# Mutating a minibinder against a HicA family toxin

The target is an addiction module toxin of the HicA family, from Heliorestis.

Target sequence: MKIAHRLPTLSGMDVAKVLCREGFEQRRQKGSHMRFVKVEPKAVFSVTIPGNQKDLKKGTLMGILQQAGLSKEKFLRLLSA

Starting binder, the first reference: SPEEEAIRLLRNLLRIIRDYFDWIRAMEEEEEEGGEEEEEEENRAIIADIRFMRRIAERYEEQYKDVENEEVRRIIRAIKRLLSRKLKRYQ

Co-folded model of the target and the binder:
Amino acid sequence: MKIAHRLPTLSGMDVAKVLCREGFEQRRQKGSHMRFVKVEPKAVFSVTIPGNQKDLKKGTLMGILQQAGLSKEKFLRLLSA
Amino acid sequence: SPEEEAIRLLRNLLRIIRDYFDWIRAMEEEEEEGGEEEEEEENRAIIADIRFMRRIAERYEEQYKDVENEEVRRIIRAIKRLLSRKLKRYQ
Repeated sequence: MKIAHRLPTLSGMDVAKVLCREGFEQRRQKGSHMRFVKVEPKAVFSVTIPGNQKDLKKGTLMGILQQAGLSKEKFLRLLSA
Repeated sequence: SPEEEAIRLLRNLLRIIRDYFDWIRAMEEEEEEGGEEEEEEENRAIIADIRFMRRIAERYEEQYKDVENEEVRRIIRAIKRLLSRKLKRYQ
């Protein structure tokens, strides 16, 4: 498996798919924005993703990962699975 | 400690709930206004989200029911009051 040190160019939908594999559930969509929630016994996460963007800005992607409780490294591993 | 764990978790839940309503307000400012039918559908969706968040709060309340801590109880009450107020606003 090849580990990339840089985040690739990703769409909002690409990120949403990874979140669903990580146990996030889409709660609703308002316009182009999708809201995801994951509830655990000792943690709760909420993330909003712009679903109509084909090329997420790096800052937006990093913010999403932070809200999701995902490290850049873990996210890259999930992406290439 | 279970007290510290509960406080951290419940404060985070309260923050997520507050951020949710900030998101709703921001989206209303960014999106084109719809007609009456779209507004009613939006309200129903918001009510469903409020009820979902209330279920989460109730689940955590049950999970920590044996933790006798005034701050835990205070945060749970704050969450419930906030959700109740918002539910009345959108019904």

All structures and binding changes here are computational predictions, not measurements.

## Mutant 1

Is D49->S with I56->L a gain or a loss for binding? A large predicted loss, so the reference stays.

On the binder's second helix, D49 forms a salt bridge with target R28 and I56 rests against target V39. The mutant has no reliable pose. Serine gives up the charge and leucine shifts a branch point, and either could be responsible.

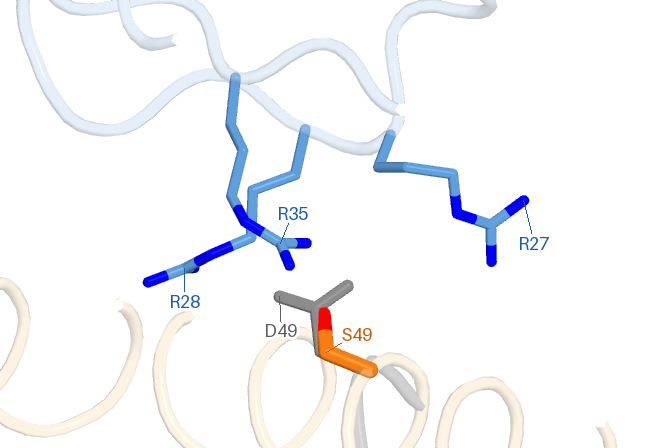
D49->S overlaid on the reference pose near target R27, R28 and R35, with the old side chain gray, the new one orange and target residues blue. Each close-up shows one of several predicted models, with close polar atoms joined by dashes; a bond that most other predictions lack is treated as absent in the text.

## Mutant 2

Is L9->W with F52->Y better, worse or the same? Far worse, by prediction, and neither is kept.

Binder L9, on the first helix, lies against target K42 and A43, while F52, on the second, covers target R27 and V37. The mutant cannot be placed with confidence. Tryptophan's bulk or tyrosine's hydroxyl may fit these contacts poorly.

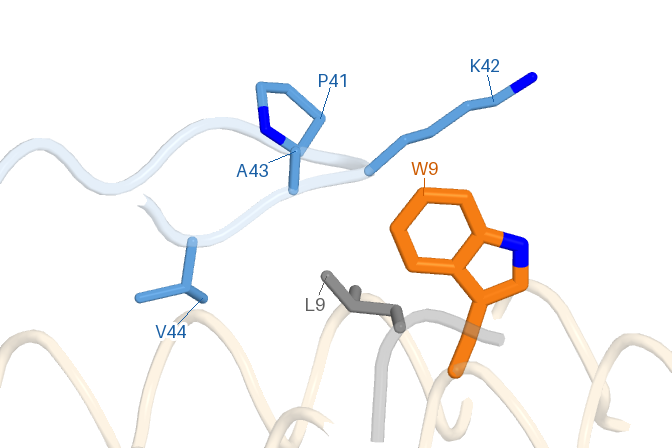
L9->W beside target P41, K42, A43 and V44.

## Mutant 3

Does I56->L with Q63->R damage the interface? Yes, predicted binding suffers badly, and the pair is dropped.

Binder I56 meets target V39, and Q63 hydrogen-bonds to the backbone of target P41. No dependable pose remains. Leucine at 56 is shared with mutant 1, which casts suspicion on it, but arginine also brings positive charge toward a basic surface.

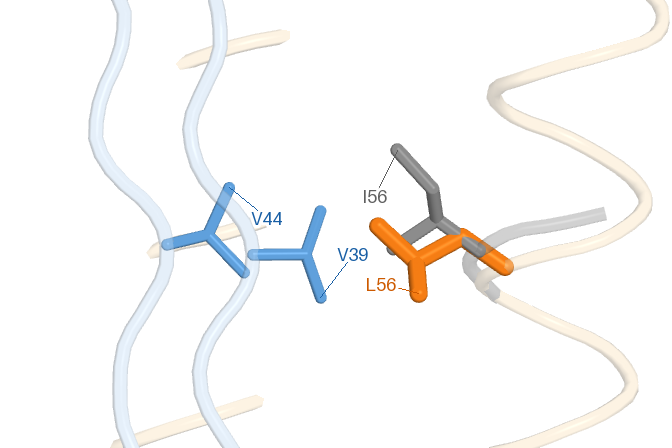
I56->L beside target V39 and V44.

## Mutant 4

How does I16->R with Y64->D fare against the reference? About equally in the prediction, so the reference stands.

Binder I16 lies across target V44, F45 and S46. Arginine keeps the first two contacts and hydrogen-bonds to the backbone of target Q66 and Q67, while binder position 64 loses its faint contact with target P41. The binder docks differently, so arginine need not suit the original pose.

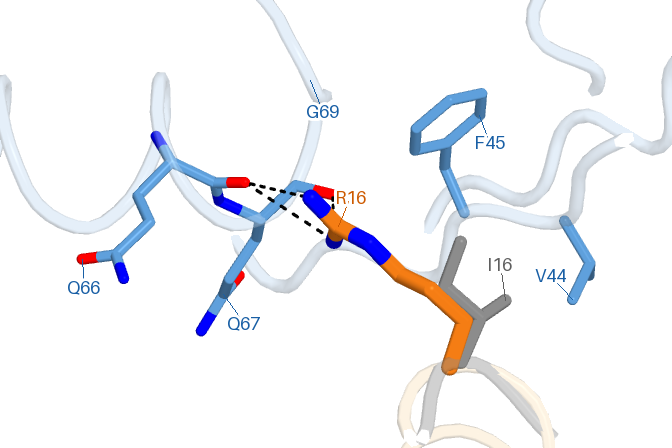
I16->R, with the old binder overlaid on the new pose, near target V44, F45, Q66, Q67 and G69.

## Mutant 5

If the reference acquires I16->A and I56->M, which way does binding move? Sharply downward, the model predicts, and both are discarded.

These binder isoleucines cover target V44 to S46 and V39, respectively. The mutant finds no convincing pose. Alanine may leave a gap, and flexible methionine may pack less snugly.

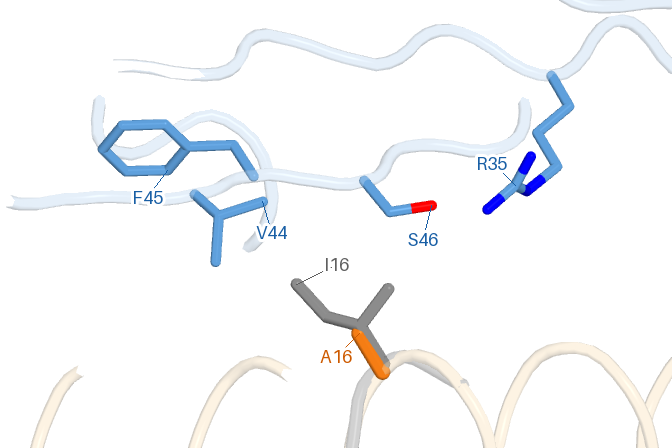
I16->A overlaid on the reference pose near target R35, V44, F45 and S46.

## Mutant 6

Does D49->W with Y64->E amount to a gain or a loss? A heavy computed loss, leaving the reference unchanged.

Binder D49 pairs with target R28, whereas Y64 only grazes target P41. The pose becomes uncertain. Losing the salt bridge is a plausible cause, as in mutant 1, though neither mutant isolates it.

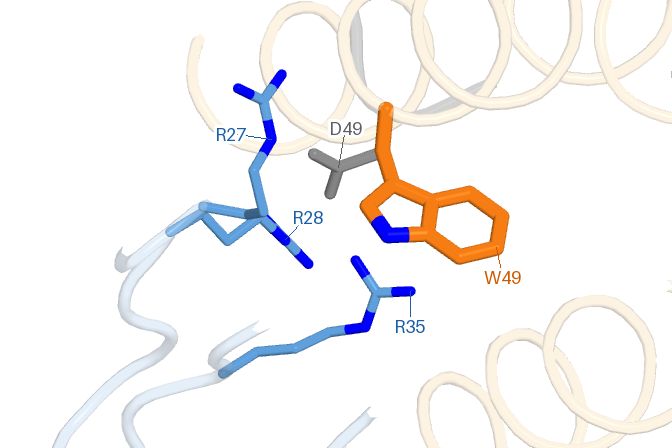
D49->W overlaid on the reference pose near target R27, R28 and R35.

## Mutant 7

Is I16->Y with Y60->N better than the reference, worse or level? Much worse in the model, so it is set aside.

Binder Y60 hydrogen-bonds to the backbone of target E40 and A43 and leans on P41. Asparagine is probably too short to do the same, and a ring replacing binder I16 may crowd target V44 to S46. No trustworthy pose emerges.

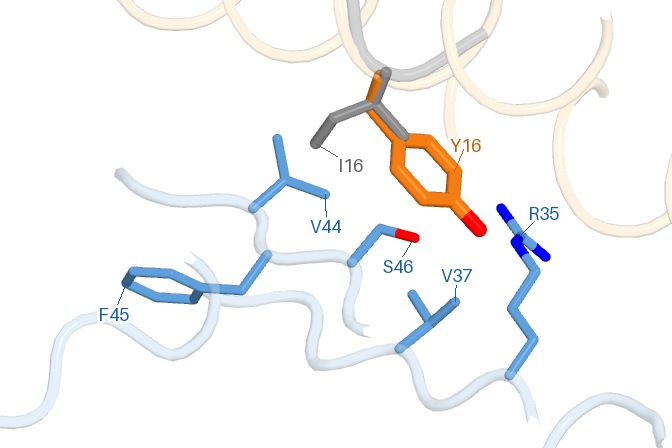
I16->Y overlaid on the reference pose near target R35, V37, V44, F45 and S46.

## Mutant 8

Does E5->K with Y60->N harm the interface? Yes, severely by prediction, and the reference stays.

Binder E5 forms a salt bridge with target K42, so lysine would turn attraction into repulsion. The tyrosine that reaches the target backbone is also gone. With no clear pose, the two effects cannot be separated.

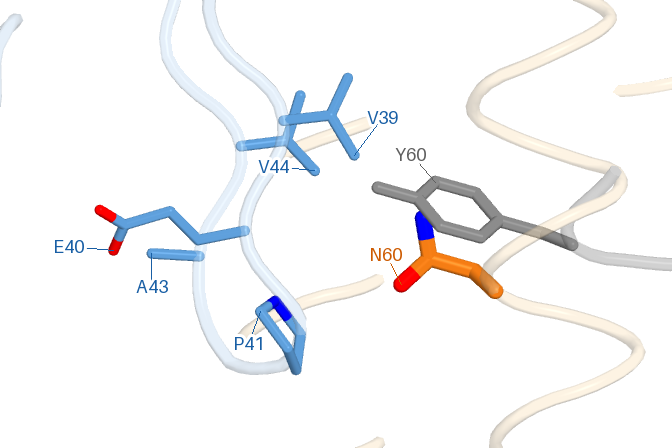
Y60->N beside target V39, E40, P41, A43 and V44.

## Mutant 9

How does E33->G with A45->K fare? Better, by prediction, and it becomes the reference.

Binder position 33 sits in a loop and makes no lasting target contact either way. Binder K45 lies against target R28, as alanine did, and binder W23 now reaches R28 too. Lysine's long stem or a more flexible loop may help the helices settle, but neither mutation can claim the gain alone.

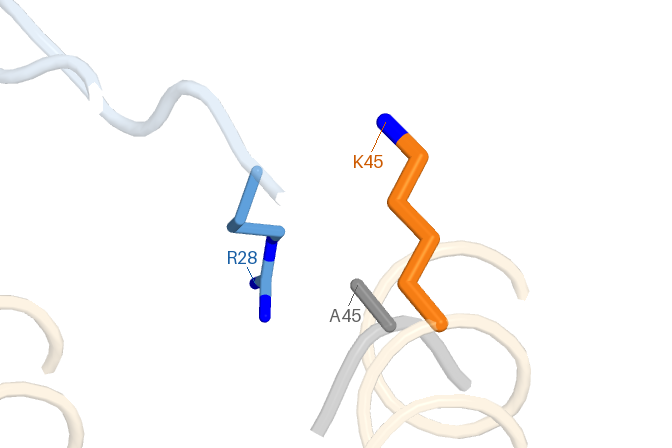
A45->K beside target R28.

## Mutant 10

With A48->E and Y60->I added, where does binding go? Downward in the prediction, so neither is carried forward.

Binder position 48 goes from no steady contact to just brushing target R27. Isoleucine at 60 loses the tyrosine's hold on target E40, P41 and A43. It has no hydroxyl to offer the backbone, which plausibly explains the decline.

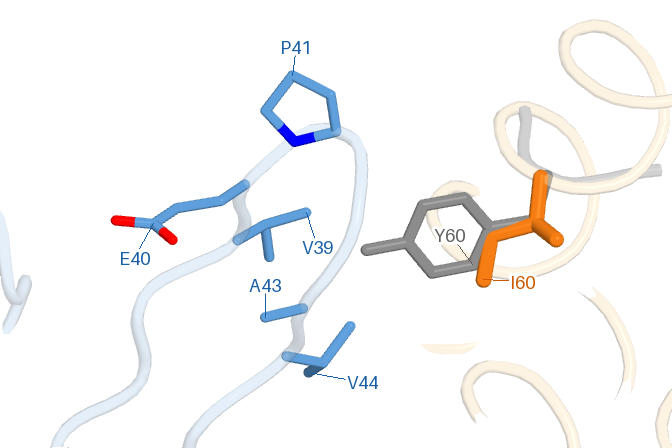
Y60->I beside target V39, E40, P41, A43 and V44.

## Mutant 11

Is M27->E with E28->I a gain or a loss? Seemingly neither: predicted binding is level, and the reference holds.

On the binder's first helix, position 27 still rests on target K30 and position 28 still only skims it. The new glutamate makes no salt bridge, and moving the negative charge one place along appears to matter little.

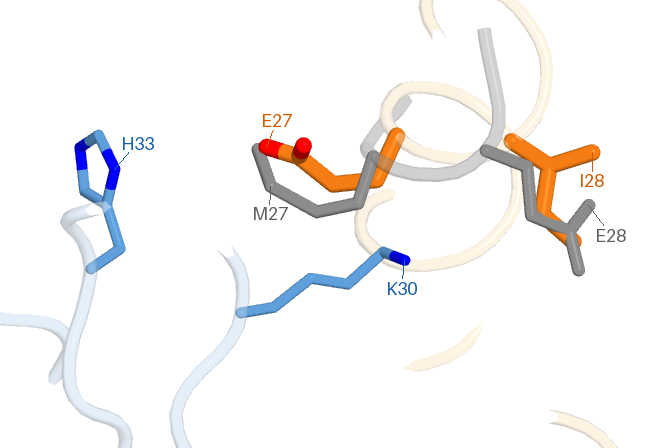
M27->E and E28->I beside target K30 and H33.

## Mutant 12

Is I24->Y with Y64->V better, worse or the same? Far worse, as computed, and both are dropped.

Binder I24 and Y64 make only glancing contact with target R28 and P41, respectively, yet the mutant has no reliable pose. Those slight contacts do not explain so large a loss.

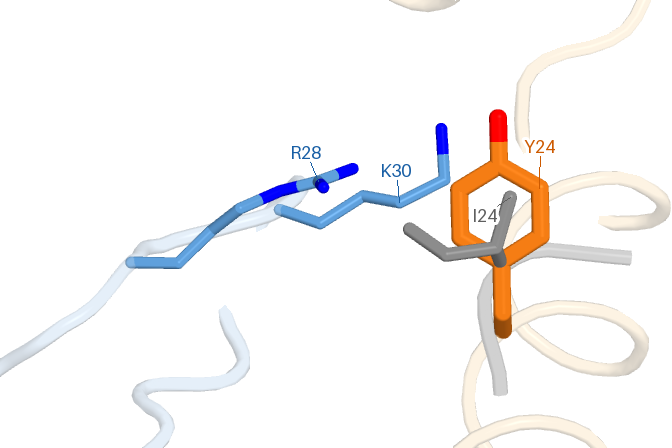
I24->Y beside target R28 and K30.

## Mutant 13

Does I16->D with Y60->I damage the interface? Yes, the predicted damage is large, and the reference stays.

Binder Y60 gives up its hydroxyl, and aspartate puts a short, charged side chain where I16 covers target V44, F45 and S46. No firm pose results. Mutant 10 retains a pose with Y60->I, hinting that the aspartate adds harm.

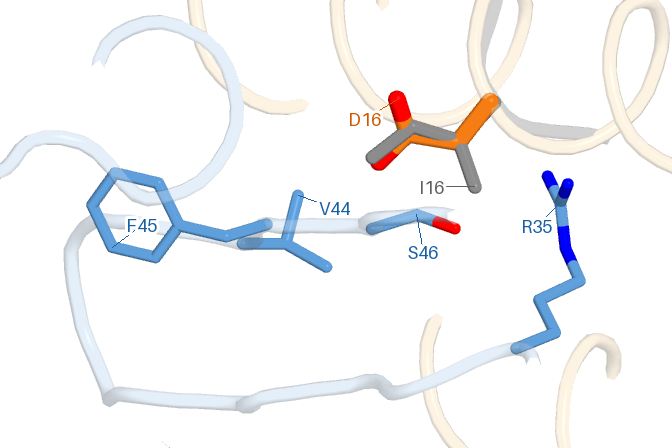
I16->D overlaid on the reference pose near target R35, V44, F45 and S46.

## Mutant 14

How does M27->Y with Y64->P compare with the reference? It fares far worse in the model and is not kept.

Binder M27 rests on target K30, and Y64 is at the fringe of target P41. The pose is now uncertain. Proline may disrupt the binder's second helix, or tyrosine may be too bulky at 27.

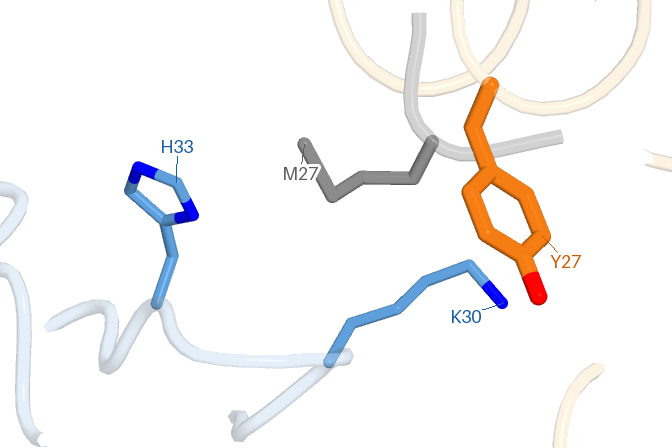
M27->Y overlaid on the reference pose near target K30 and H33.

## Mutant 15

If the reference takes on I16->L and K45->Y, how does binding move? Steeply downward, by prediction, so the reference remains.

Binder L16 still covers target V44, F45 and S46, and binder Y45 still meets target R28. Elsewhere, binder W23 trades target R28 for T48, binder L13 replaces L9 against target V44, and binder R55 moves away from the like-charged target R27. These shifts do not readily explain the size of the drop.

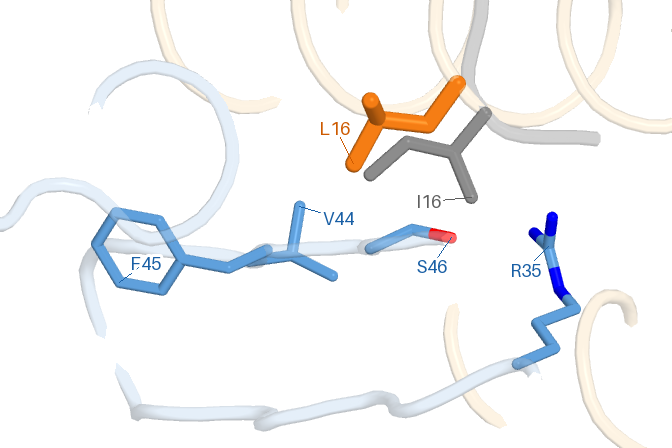
I16->L beside target R35, V44, F45 and S46.

## Mutant 16

Is E42->D with I46->T a gain or a loss? A predicted gain, and this mutant becomes the reference.

Binder D42 keeps the salt bridges to target R28 and K30, and its backbone now hydrogen-bonds to R28. Binder T46 adds another hydrogen bond to R28, which isoleucine hardly reached. Binder W23 and I24 also gain packing on target T48 and K30, respectively. More polar partners for the arginine plausibly help, though the mutations come together.

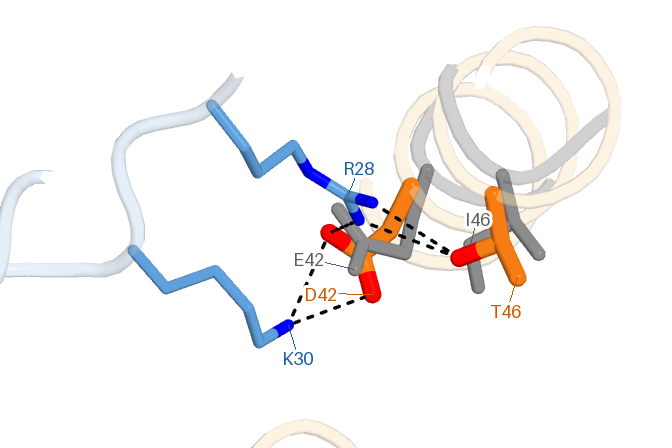
E42->D and I46->T beside target R28 and K30.

## Mutant 17

Is K45->Q with M53->E better, worse or the same? About the same, by prediction, so the reference is retained.

Binder Q45 keeps the packing against target R28 and adds a hydrogen bond, while binder position 53 has no steady target contact before or after. Positive charge at 45 therefore seems unnecessary, and an extra hydrogen bond is no guarantee of improvement.

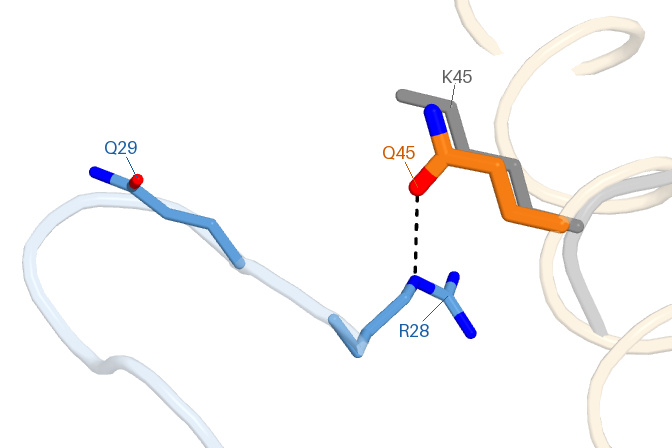
K45->Q beside target R28 and Q29.

## Mutant 18

Does D42->E with Q63->T hurt the interface? No, predicted binding holds about level, and the reference stays.

Binder E42 makes the same bonds to target R28 and K30 as aspartate, suggesting that either acid serves. Binder T63 loses the hydrogen bond to target P41, and binder Y60 stops packing there, so these two contacts appear dispensable in this mutant.

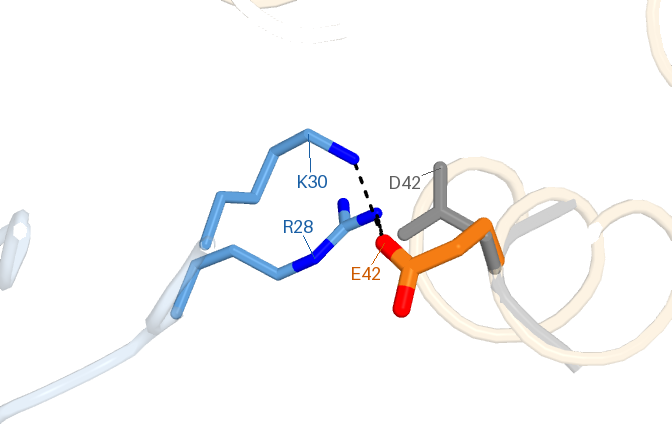
D42->E beside target R28 and K30.

## Mutant 19

How does L13->E with D42->P fare? Far worse in the prediction, and neither is kept.

Binder L13 lightly contacts target V44, and binder D42 bridges to target R28 and K30. The mutant has no credible pose. Proline removes the charge and may distort the helix, while glutamate puts a charge beside a hydrophobic residue.

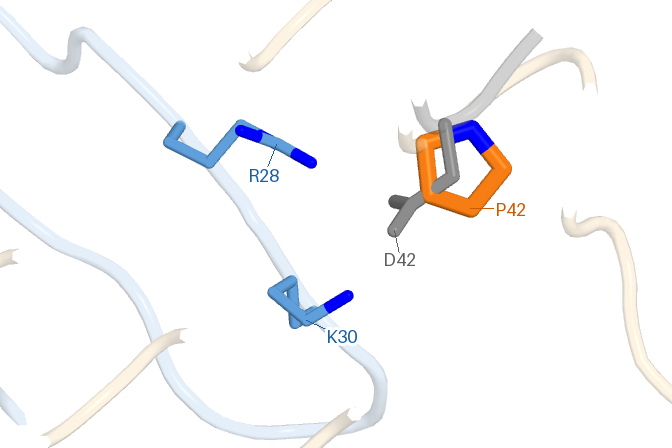
D42->P overlaid on the reference pose near target R28 and K30.

## What this target wants from a binder

The best design is mutant 16, which carries E33->G, A45->K, E42->D and I46->T. It has a confidently modelled interface and is predicted to bind far better than the start.

Final sequence: SPEEEAIRLLRNLLRIIRDYFDWIRAMEEEEEGGGEEEEEEDNRKTIADIRFMRRIAERYEEQYKDVENEEVRRIIRAIKRLLSRKLKRYQ

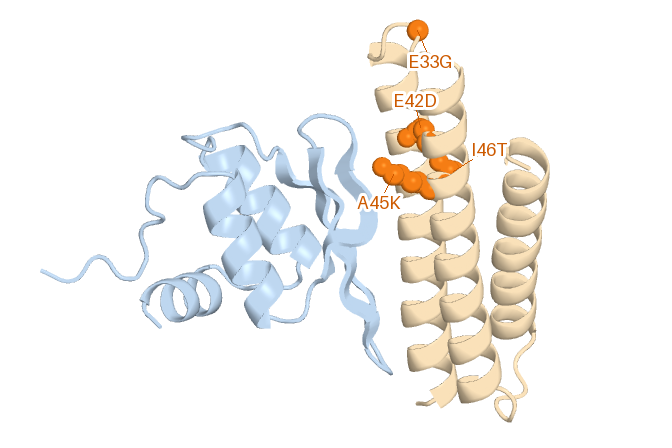
The whole final complex, with the target pale blue, the binder pale orange and side chains that differ from the start as orange spheres.

The predictions favor acidic and polar partners around target R28 and K30: on the binder, either acid at 42, aspartate at 49 and threonine at 46, with lysine or glutamine at 45. Binder W23 spans target R28, K30, H33, R35 and T48, and Y20 packs on R35 and hydrogen-bonds to R28, although neither binder position is mutated here.

Toward target V37 to S46, the predictions favor keeping the binder's hydrophobic L9, I16, F52 and I56. Binder Y60 and N12 supply hydrogen bonds to the target backbone, and binder E5 pairs with target K42.

They disfavor removing those acids, replacing Y60, putting proline in the second helix, and adding bulky rings at binder positions 9, 16, 24, 27 or 45. Even isoleucine-to-leucine swaps appear only in mutants with large predicted losses. Because every mutant changes two residues, these preferences are inferences from pairs.